Interviewer: The target is coatomer subunit beta'-1-like from Pooideae, possibly one domain of it.

Target sequence: MTFNLDNTSSFASASSDGTVKIRSVDSDDGKIITLDGLCVDYFIRRDRQHLITGTKDGTAQIWNLEMEAGCVERLEGHRGRITIVHLHPELPLLITCSLDGTVSLWNSTTYKIENIIAFNLGAVCAFGYVKASRRMVVGCHNGIATVEIPSS

Starting minibinder: SEEEEEALEIYKVALAAKIWKKFMEYDEDEEVSPEELQEPVEEVRKDFPSKEFEKFSKKAEKLIVQLLKNGGKAGKAALEFSKLLAKIQ

The predicted pose of the binder on its target:
Amino acid sequence: MTFNLDNTSSFASASSDGTVKIRSVDSDDGKIITLDGLCVDYFIRRDRQHLITGTKDGTAQIWNLEMEAGCVERLEGHRGRITIVHLHPELPLLITCSLDGTVSLWNSTTYKIENIIAFNLGAVCAFGYVKASRRMVVGCHNGIATVEIPSS
Amino acid sequence: SEEEEEALEIYKVALAAKIWKKFMEYDEDEEVSPEELQEPVEEVRKDFPSKEFEKFSKKAEKLIVQLLKNGGKAGKAALEFSKLLAKIQ
């Protein structure tokens, strides 16, 4: 279950049926908004809340929660299920991890691909970030990798 | 310390990866008993033998039991476990 970090009255969760549900917890009129995706994270773009969702077919989808429903962008390129989507804690990058063994970095404003990192360690299925060393920790079926992202 | 923070994050990622790999050994609709996940937890504990990680290992075992107590399917369980692991303190 993933929470809306900027709004304690709403939260988003992913389901095994391939959808992401958004629920309001402080209203009797609580509305469930259903989006496509197996994993989810929040980010802010141009002062508006957005979600990134990852799908079984390797597409990440971008949703603007403050506008009418609908996918505003698709991030295509992965050749396997997206296991993790994440907003980079310090850089304007969206991170996608996939069973295809890669991590992709996308500009969170332009949505252009910035980098594709292949580890040759099998499927990527876990991710963490160490702020002190500015390194991503990437968990794969056959090993763990740490990656520093160049600052420019 | 910065070294302790990095070690904890590596531990969490290592645990999540081993649990996910274990779930992928099952068909997606196959149920997994909590007892089958104790081996990957113990494997990670061997690589991180400090008292701090023993506390986190016990929390991870509780999360695994909670995740699976109602007949959790392997595919769903792997996805949800990585989200719950972030809440271990």

All structures and changes in binding discussed here are computed, not measured.

The first step is p.Glu6Leu/p.Ala17Met, in the binder's first helix. Glu6 lies against target Val130 and forms a salt bridge with Arg135, while Ala17 rests on target Gly139. What happens?

Designer: The variant ranks far worse, with no reliable pose, so the start remains the current lead. Leucine cannot form the salt bridge, and methionine may be too long for a spot so near the target's backbone. Either could be responsible.

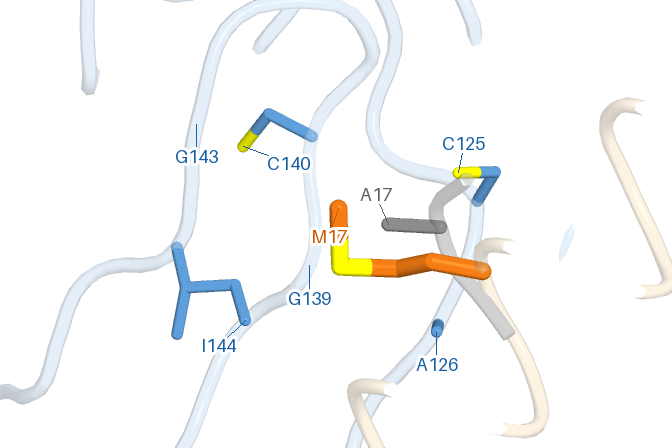
Binder p.Ala17Met near target Cys125, Gly139 and Cys140, with the old side chain gray, the new one orange and target residues blue. In every panel, a dashed line is a polar contact in that particular model; the text counts only contacts that most of the models share.

Interviewer: What about p.Glu2Asn/p.Lys21Arg? Glu2 touches target Ala132, and Lys21 lies against target His141 and hydrogen bonds to its backbone.

Designer: Predicted binding is essentially unchanged, and neither replacement is kept. Asn2 and Arg21 make the same contacts as before, so arginine seems able to stand in as a long hydrogen bond donor.

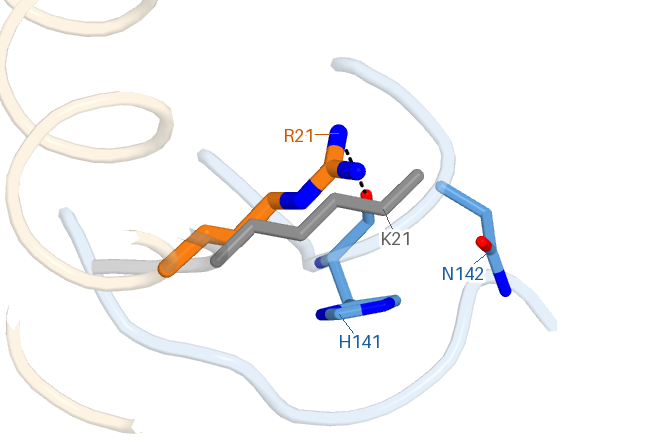
Binder p.Lys21Arg beside target His141 and Asn142.

Interviewer: Next is p.Glu9Asp/p.Ala14Thr. Glu9 lies along target Gly128, Tyr129 and Val130, hydrogen bonding to the Tyr129 backbone. Binder Ala14 meets target Ile144.

Designer: It scores far below the current lead, without a dependable pose. Aspartate may hold its charge too close to the strand, or threonine's hydroxyl may suit Ile144 poorly. The pair doesn't separate these explanations.

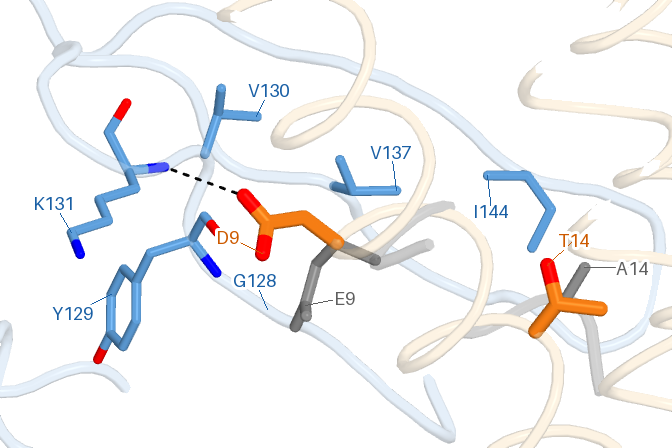
Binder p.Glu9Asp/p.Ala14Thr with target Gly128, Tyr129, Val130 and Ile144.

Interviewer: And p.Glu5Ala? Glu5 only grazes target Lys131 and Ala132.

Designer: It ranks about the same and isn't adopted. Ala5 has no lasting contact, while binder Met24 picks up target Leu99. The glutamate apparently contributes little.

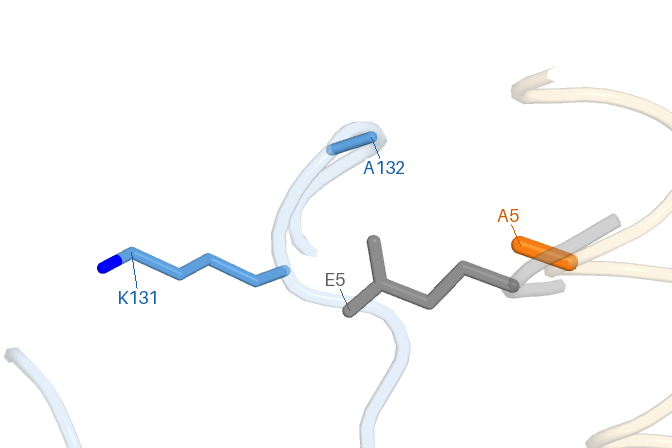
Binder p.Glu5Ala near target Lys131 and Ala132.

Interviewer: How does p.Ala14Gly/p.Ala16Val fare? Binder Ala14 sits on target Ile144, and Ala16 just brushes target Ala126.

Designer: Predicted affinity is far lower, and no convincing pose emerges. Glycine removes the methyl group facing Ile144 and tends to destabilize helices. That makes it a plausible cause, though Val16 comes with it.

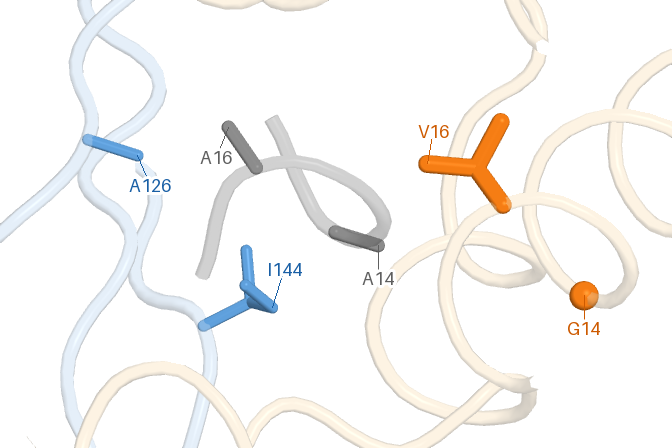
Binder p.Ala14Gly/p.Ala16Val laid onto the earlier pose, with target Ala126 and Ile144.

Interviewer: Take p.Glu6Asp/p.Leu79Val. Glu6 has its contacts with target Val130 and Arg135. Leu79, in the binder's fourth helix, lightly touches target Leu38 and Thr83.

Designer: The score is about level, so the current lead stays. Asp6 keeps Val130 and trades the salt bridge for packing on target Ala132 and hydrogen bonds to the backbone of Lys131 and Ala132. Binder Glu9 loses target Tyr129, and Val79 remains marginal. The gains and losses may cancel.

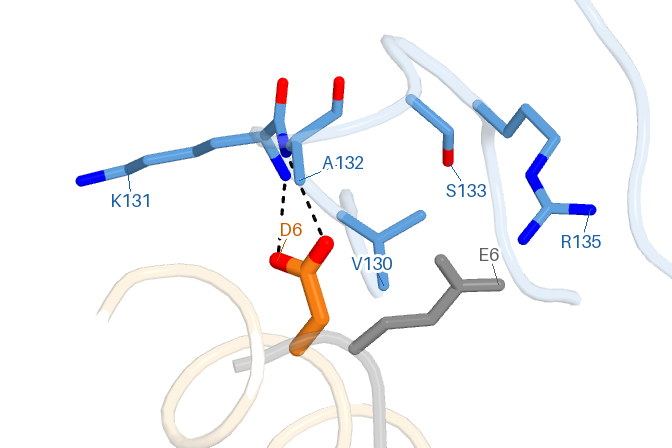
Binder p.Glu6Asp among target Val130, Lys131, Ala132 and Arg135.

Interviewer: What of p.Glu2Lys/p.Val13Tyr? Glu2 touches target Ala132, while Val13 nestles among target Ala126, Phe127, Val137 and Val138.

Designer: This is far inferior by the score, and its placement is uncertain. I suspect the tyrosine, since a large ring is hard to fit where valine already meets the strands closely. The charge reversal at position 2 can't be excluded.

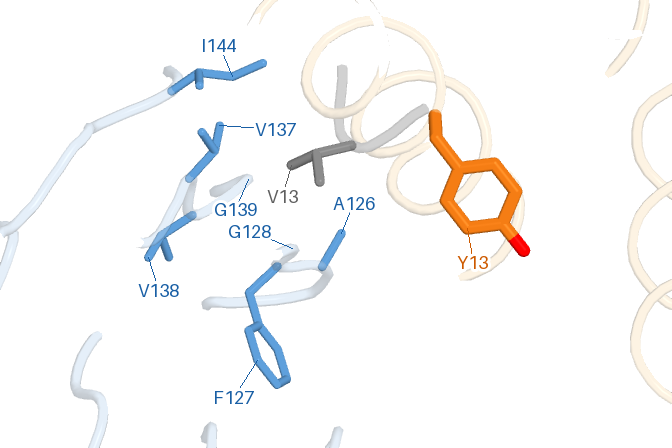
Binder p.Val13Tyr with target Ala126, Phe127, Val137 and Val138.

Interviewer: Then comes p.Glu2Pro/p.Trp20Ser. Glu2 again starts on target Ala132, and Trp20 covers target Thr83, Leu99 and Cys125.

Designer: Predicted binding is improved, and this becomes the current lead. Pro2 hardly reaches Ala132, Ser20 retains only Cys125, and binder Lys21 gains a hydrogen bond to target Asn142. Removing the bulky ring may let the helix settle, or proline may suit the start of the helix. Neither can take sole credit.

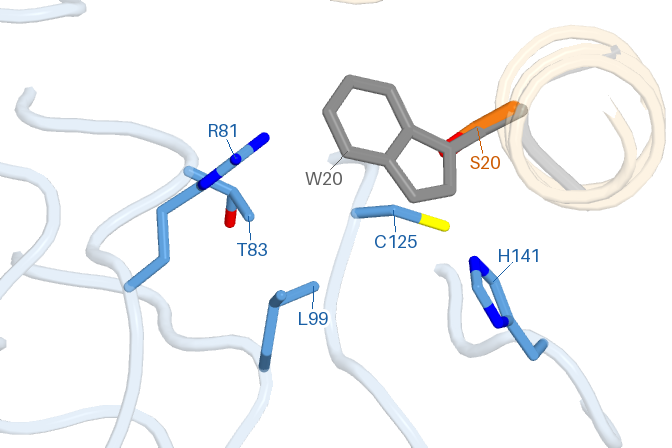
Binder p.Trp20Ser with target Thr83, Leu99, Cys125 and His141.

Interviewer: On that background, what does p.Glu9Ile do? Glu9 lies on target Gly128 and Val130 and hydrogen bonds to the Tyr129 backbone.

Designer: It ranks better and is carried forward. Ile9 gives up the hydrogen bond but adds target Val137 to Gly128 and Val130. The pose shifts, bringing binder Lys12 and Val13 onto target Leu5 and binder Ala16 onto target Phe3, while Val13 leaves target Val138. This single replacement suggests that the valine-lined patch prefers a hydrophobic side chain to a charged one.

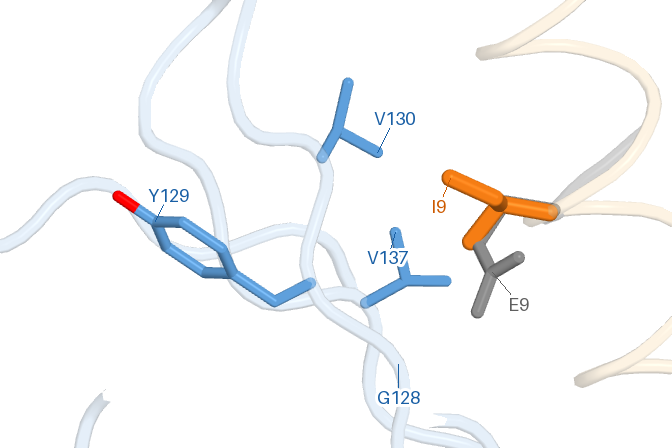
Binder p.Glu9Ile against target Gly128, Tyr129, Val130 and Val137.

Interviewer: Consider p.Gly75Lys/p.Gln89Asn. Gly75, in the fourth helix, skims target Met1. Gln89, at the binder's tail, has no stable contact.

Designer: Predicted affinity is lower, so both are dropped. Neither new residue holds on to the target. The pose moves, losing the contacts with target Phe3 and Leu5, while binder Val13 gains target Phe127. The local contacts don't explain that movement.

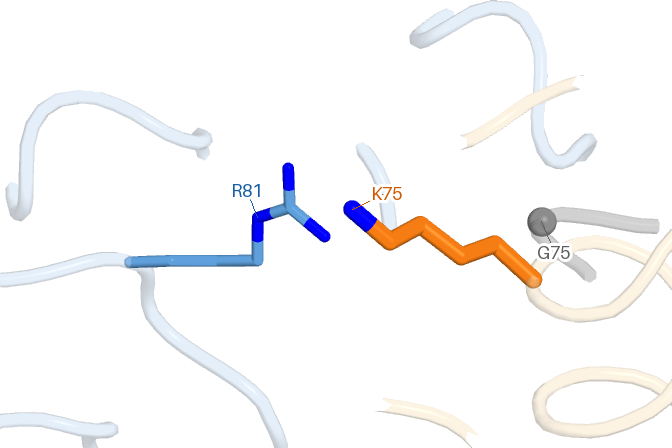
Binder p.Gly75Lys near target Arg81, with the old binder laid onto the new pose.

Interviewer: And p.Ala14Lys/p.Ala17Val? These binder alanines rest on target Ile144 and Gly139, respectively.

Designer: The pair scores below the current lead. Lys14 still meets Ile144, and Val17 adds target Cys125. However, the pose shifts: binder Pro2 and Glu5 gain contacts around target Val130 to Ala132, while Val13 loses target Ala126 and Leu5. The extra bulk may displace the middle of the helix.

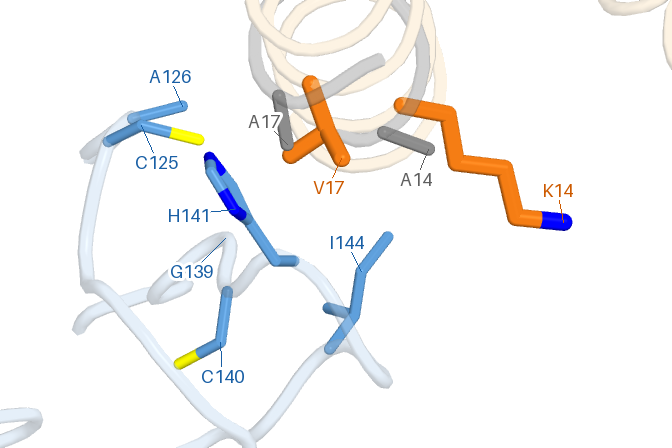
Binder p.Ala14Lys/p.Ala17Val with target Cys125, Gly139 and Ile144.

Interviewer: What follows from p.Ala16Met/p.Leu67Val? Ala16 touches target Phe3, and Leu67, in the third helix, has no persistent target contact.

Designer: Predicted binding is reduced. Met16 loses Phe3 and only grazes target Ala126, while Val67 stays out of contact. Packing on target Leu5 disappears, as does binder Ser20's hydrogen bond to the target Met1 backbone, despite gains at target Phe127 and Leu99. Methionine may crowd the target's N-terminal segment, or Val67 may alter the binder's own packing.

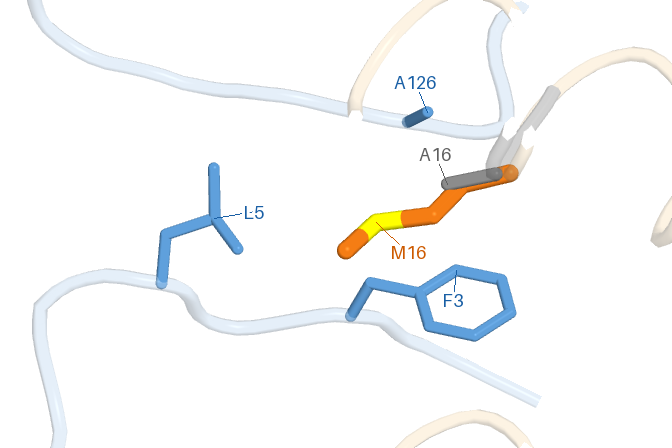
Binder p.Ala16Met with target Phe3, Leu5 and Ala126.

Interviewer: Now p.Lys12Tyr/p.Val13Met. Both binder residues touch target Leu5, and Val13 also contacts target Ala126 and Val137.

Designer: It ranks far worse, with no trustworthy pose. Like the earlier tyrosine, methionine may overfill the space at position 13, although Tyr12 could contribute too.

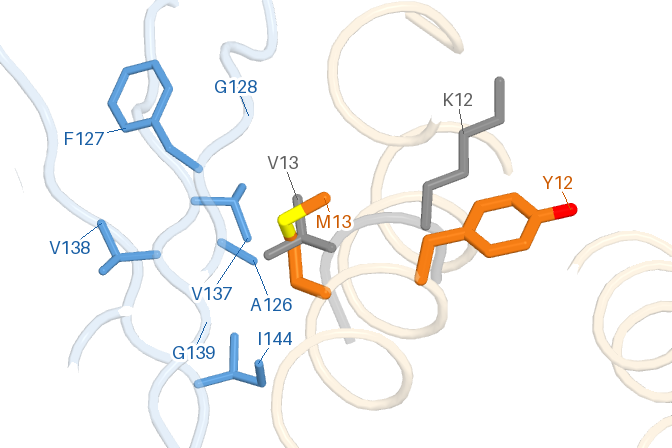
Binder p.Lys12Tyr/p.Val13Met with target Ala126, Phe127 and Val137.

Interviewer: How about p.Ala14Val/p.Ala16Val? Binder Ala14 is on target Ile144, and Ala16 is on target Phe3.

Designer: This is superior by the score and becomes the current lead. Val14 keeps Ile144, and Val16 moves to target Ala126. The pose shifts, giving up target Leu5 and binder Ser20's bond to target Met1, and the binder's tail engages. Its Ala86 meets target Ile84 and forms a backbone-to-backbone hydrogen bond with target Phe127, while its Lys87 makes a salt bridge with target Asp41. Modest hydrophobic growth may seat the helix in a way that admits the tail. Val16's presence also points toward Gly14 as the earlier problem, though the background differs.

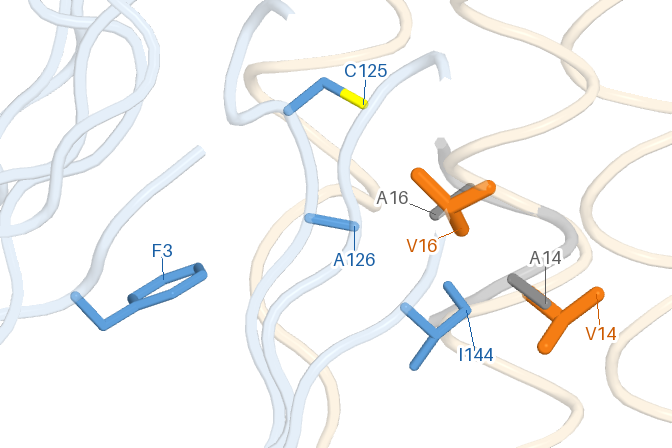
Binder p.Ala14Val/p.Ala16Val with target Phe3, Ala126 and Ile144.

Interviewer: In the fourth helix, p.Lys76Gln/p.Leu79Lys changes a lysine that brushes target Ser16 and a leucine that lies against it. What results?

Designer: Predicted affinity hardly moves, and the current lead stands. Gln76 has no regular contact, and Lys79 sits near the like-charged target Arg81. This edge seems tolerant, perhaps because water screens the repulsion.

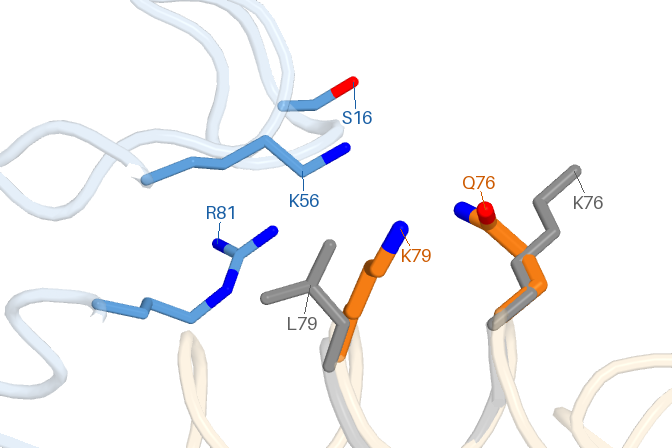
Binder p.Lys76Gln/p.Leu79Lys near target Ser16, Lys56 and Arg81.

Interviewer: Next, p.Met24Ser/p.Lys83Thr. Met24 leans on target His141. Lys83 lies against target Ala14 and Ser15 and hydrogen bonds to their backbone.

Designer: The variant scores above the current lead and replaces it. Ser24 scarcely touches His141, and binder Thr83 keeps the packing without the hydrogen bonds. Binder Leu79 gains target Arg81. Shorter side chains may fit more easily, but the contacts don't clearly account for the gain.

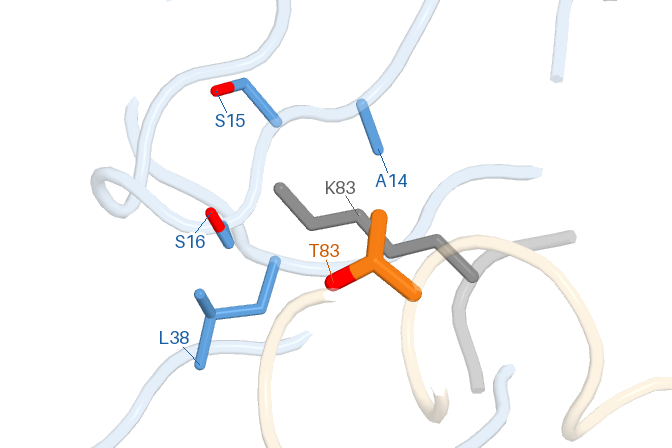
Binder p.Lys83Thr beside target Ala14, Ser15, Ser16 and Leu38.

Interviewer: What does p.Ile9Val/p.Val13Ser do? Ile9 contacts target Gly128 and Val130, and Val13 contacts target Ala126, Phe127 and Val137.

Designer: Predicted binding is greatly reduced. Val9 touches Gly128 and Val137 but loses Val130, and Ser13 makes only glancing contacts. Binder Thr83 also comes off target Ala14 and Ser15. The smaller residues probably underfill this hydrophobic patch, with serine adding an ill-suited hydroxyl.

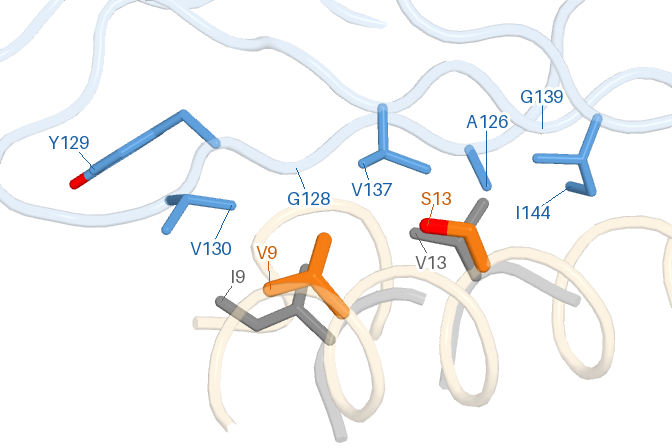
Binder p.Ile9Val/p.Val13Ser with target Ala126, Gly128, Val130 and Val137.

Interviewer: And p.Glu6Gln/p.Ala86Ile? Glu6 touches target Val130 and pairs with Arg135. Ala86 rests on target Ile84 and bonds to the Phe127 backbone.

Designer: It ranks worse and isn't kept. Gln6 retains Val130 without the salt bridge, and Ile86 loses steady contact. Binder Ile9 gains target Tyr129, but Lys87 loses target Ile84 and Val85, and Ile88 loses its backbone bond to target Phe127. Since the Asp6 variant does without the salt bridge at no clear cost, I lean toward isoleucine dislodging the tail, though neither replacement is isolated.

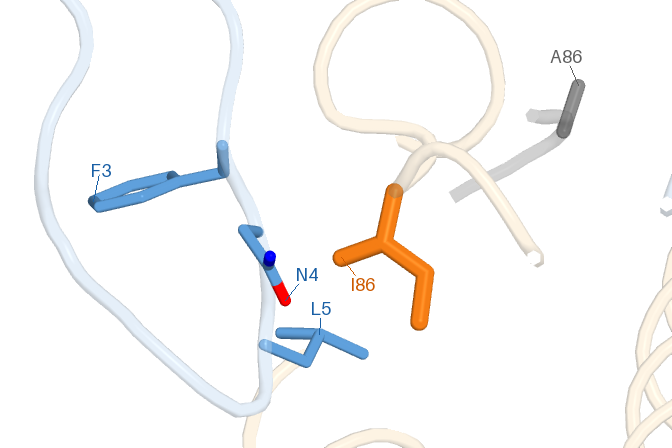
Binder p.Ala86Ile near target Phe3, Asn4 and Leu5, with the old binder laid onto the new pose.

Interviewer: Which design is best overall?

Designer: The one carrying p.Glu2Pro/p.Glu9Ile/p.Ala14Val/p.Ala16Val/p.Trp20Ser/p.Met24Ser/p.Lys83Thr. It ranks far better than the start, and its interface is confidently predicted.

Final sequence: SPEEEEALIIYKVVLVAKISKKFSEYDEDEEVSPEELQEPVEEVRKDFPSKEFEKFSKKAEKLIVQLLKNGGKAGKAALEFSTLLAKIQ

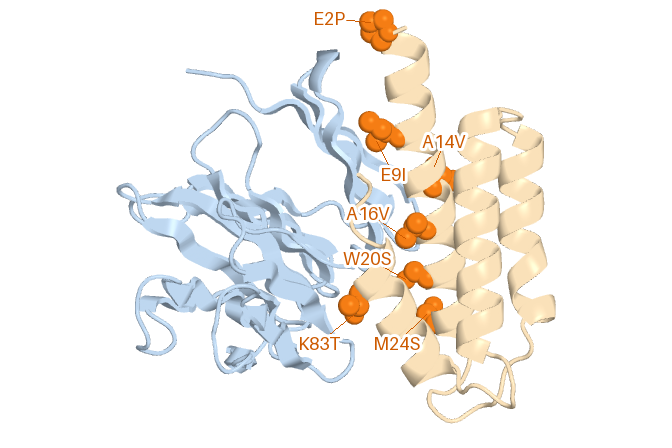
The whole final complex, with the target pale blue, the binder pale orange and side chains that differ from the start as orange spheres.

Interviewer: So what does this target want from a binder?

Designer: The predictions favor a helix with compact hydrophobic side chains against the target's strands. Binder Ile9 covers target Gly128 and Val130, Ile10 meets Val137, and Val13 fits among Ala126, Phe127 and Val137. Binder Val14 and Val16 rest on target Ile144 and Ala126, with little Ala17 over Gly139.

They favor polar residues at the ends of that patch: an acid at binder position 6 near target Val130 and Arg135, a small serine at 20, and a long donor at 21 by target His141 and Asn142. In a second patch, binder Leu79 and Thr83 lie around target Ala14 to Ser16. Binder Ala86 and Ile88 bond to the target Phe127 backbone, and Lys87 pairs with target Asp41.

The predictions argue against large or polar residues at binder position 13, glycine or lysine at 14, a long side chain at 16, and added bulk at 17 or 86. These cautions come from paired replacements, so they are less certain than the preference for isoleucine over glutamate at 9.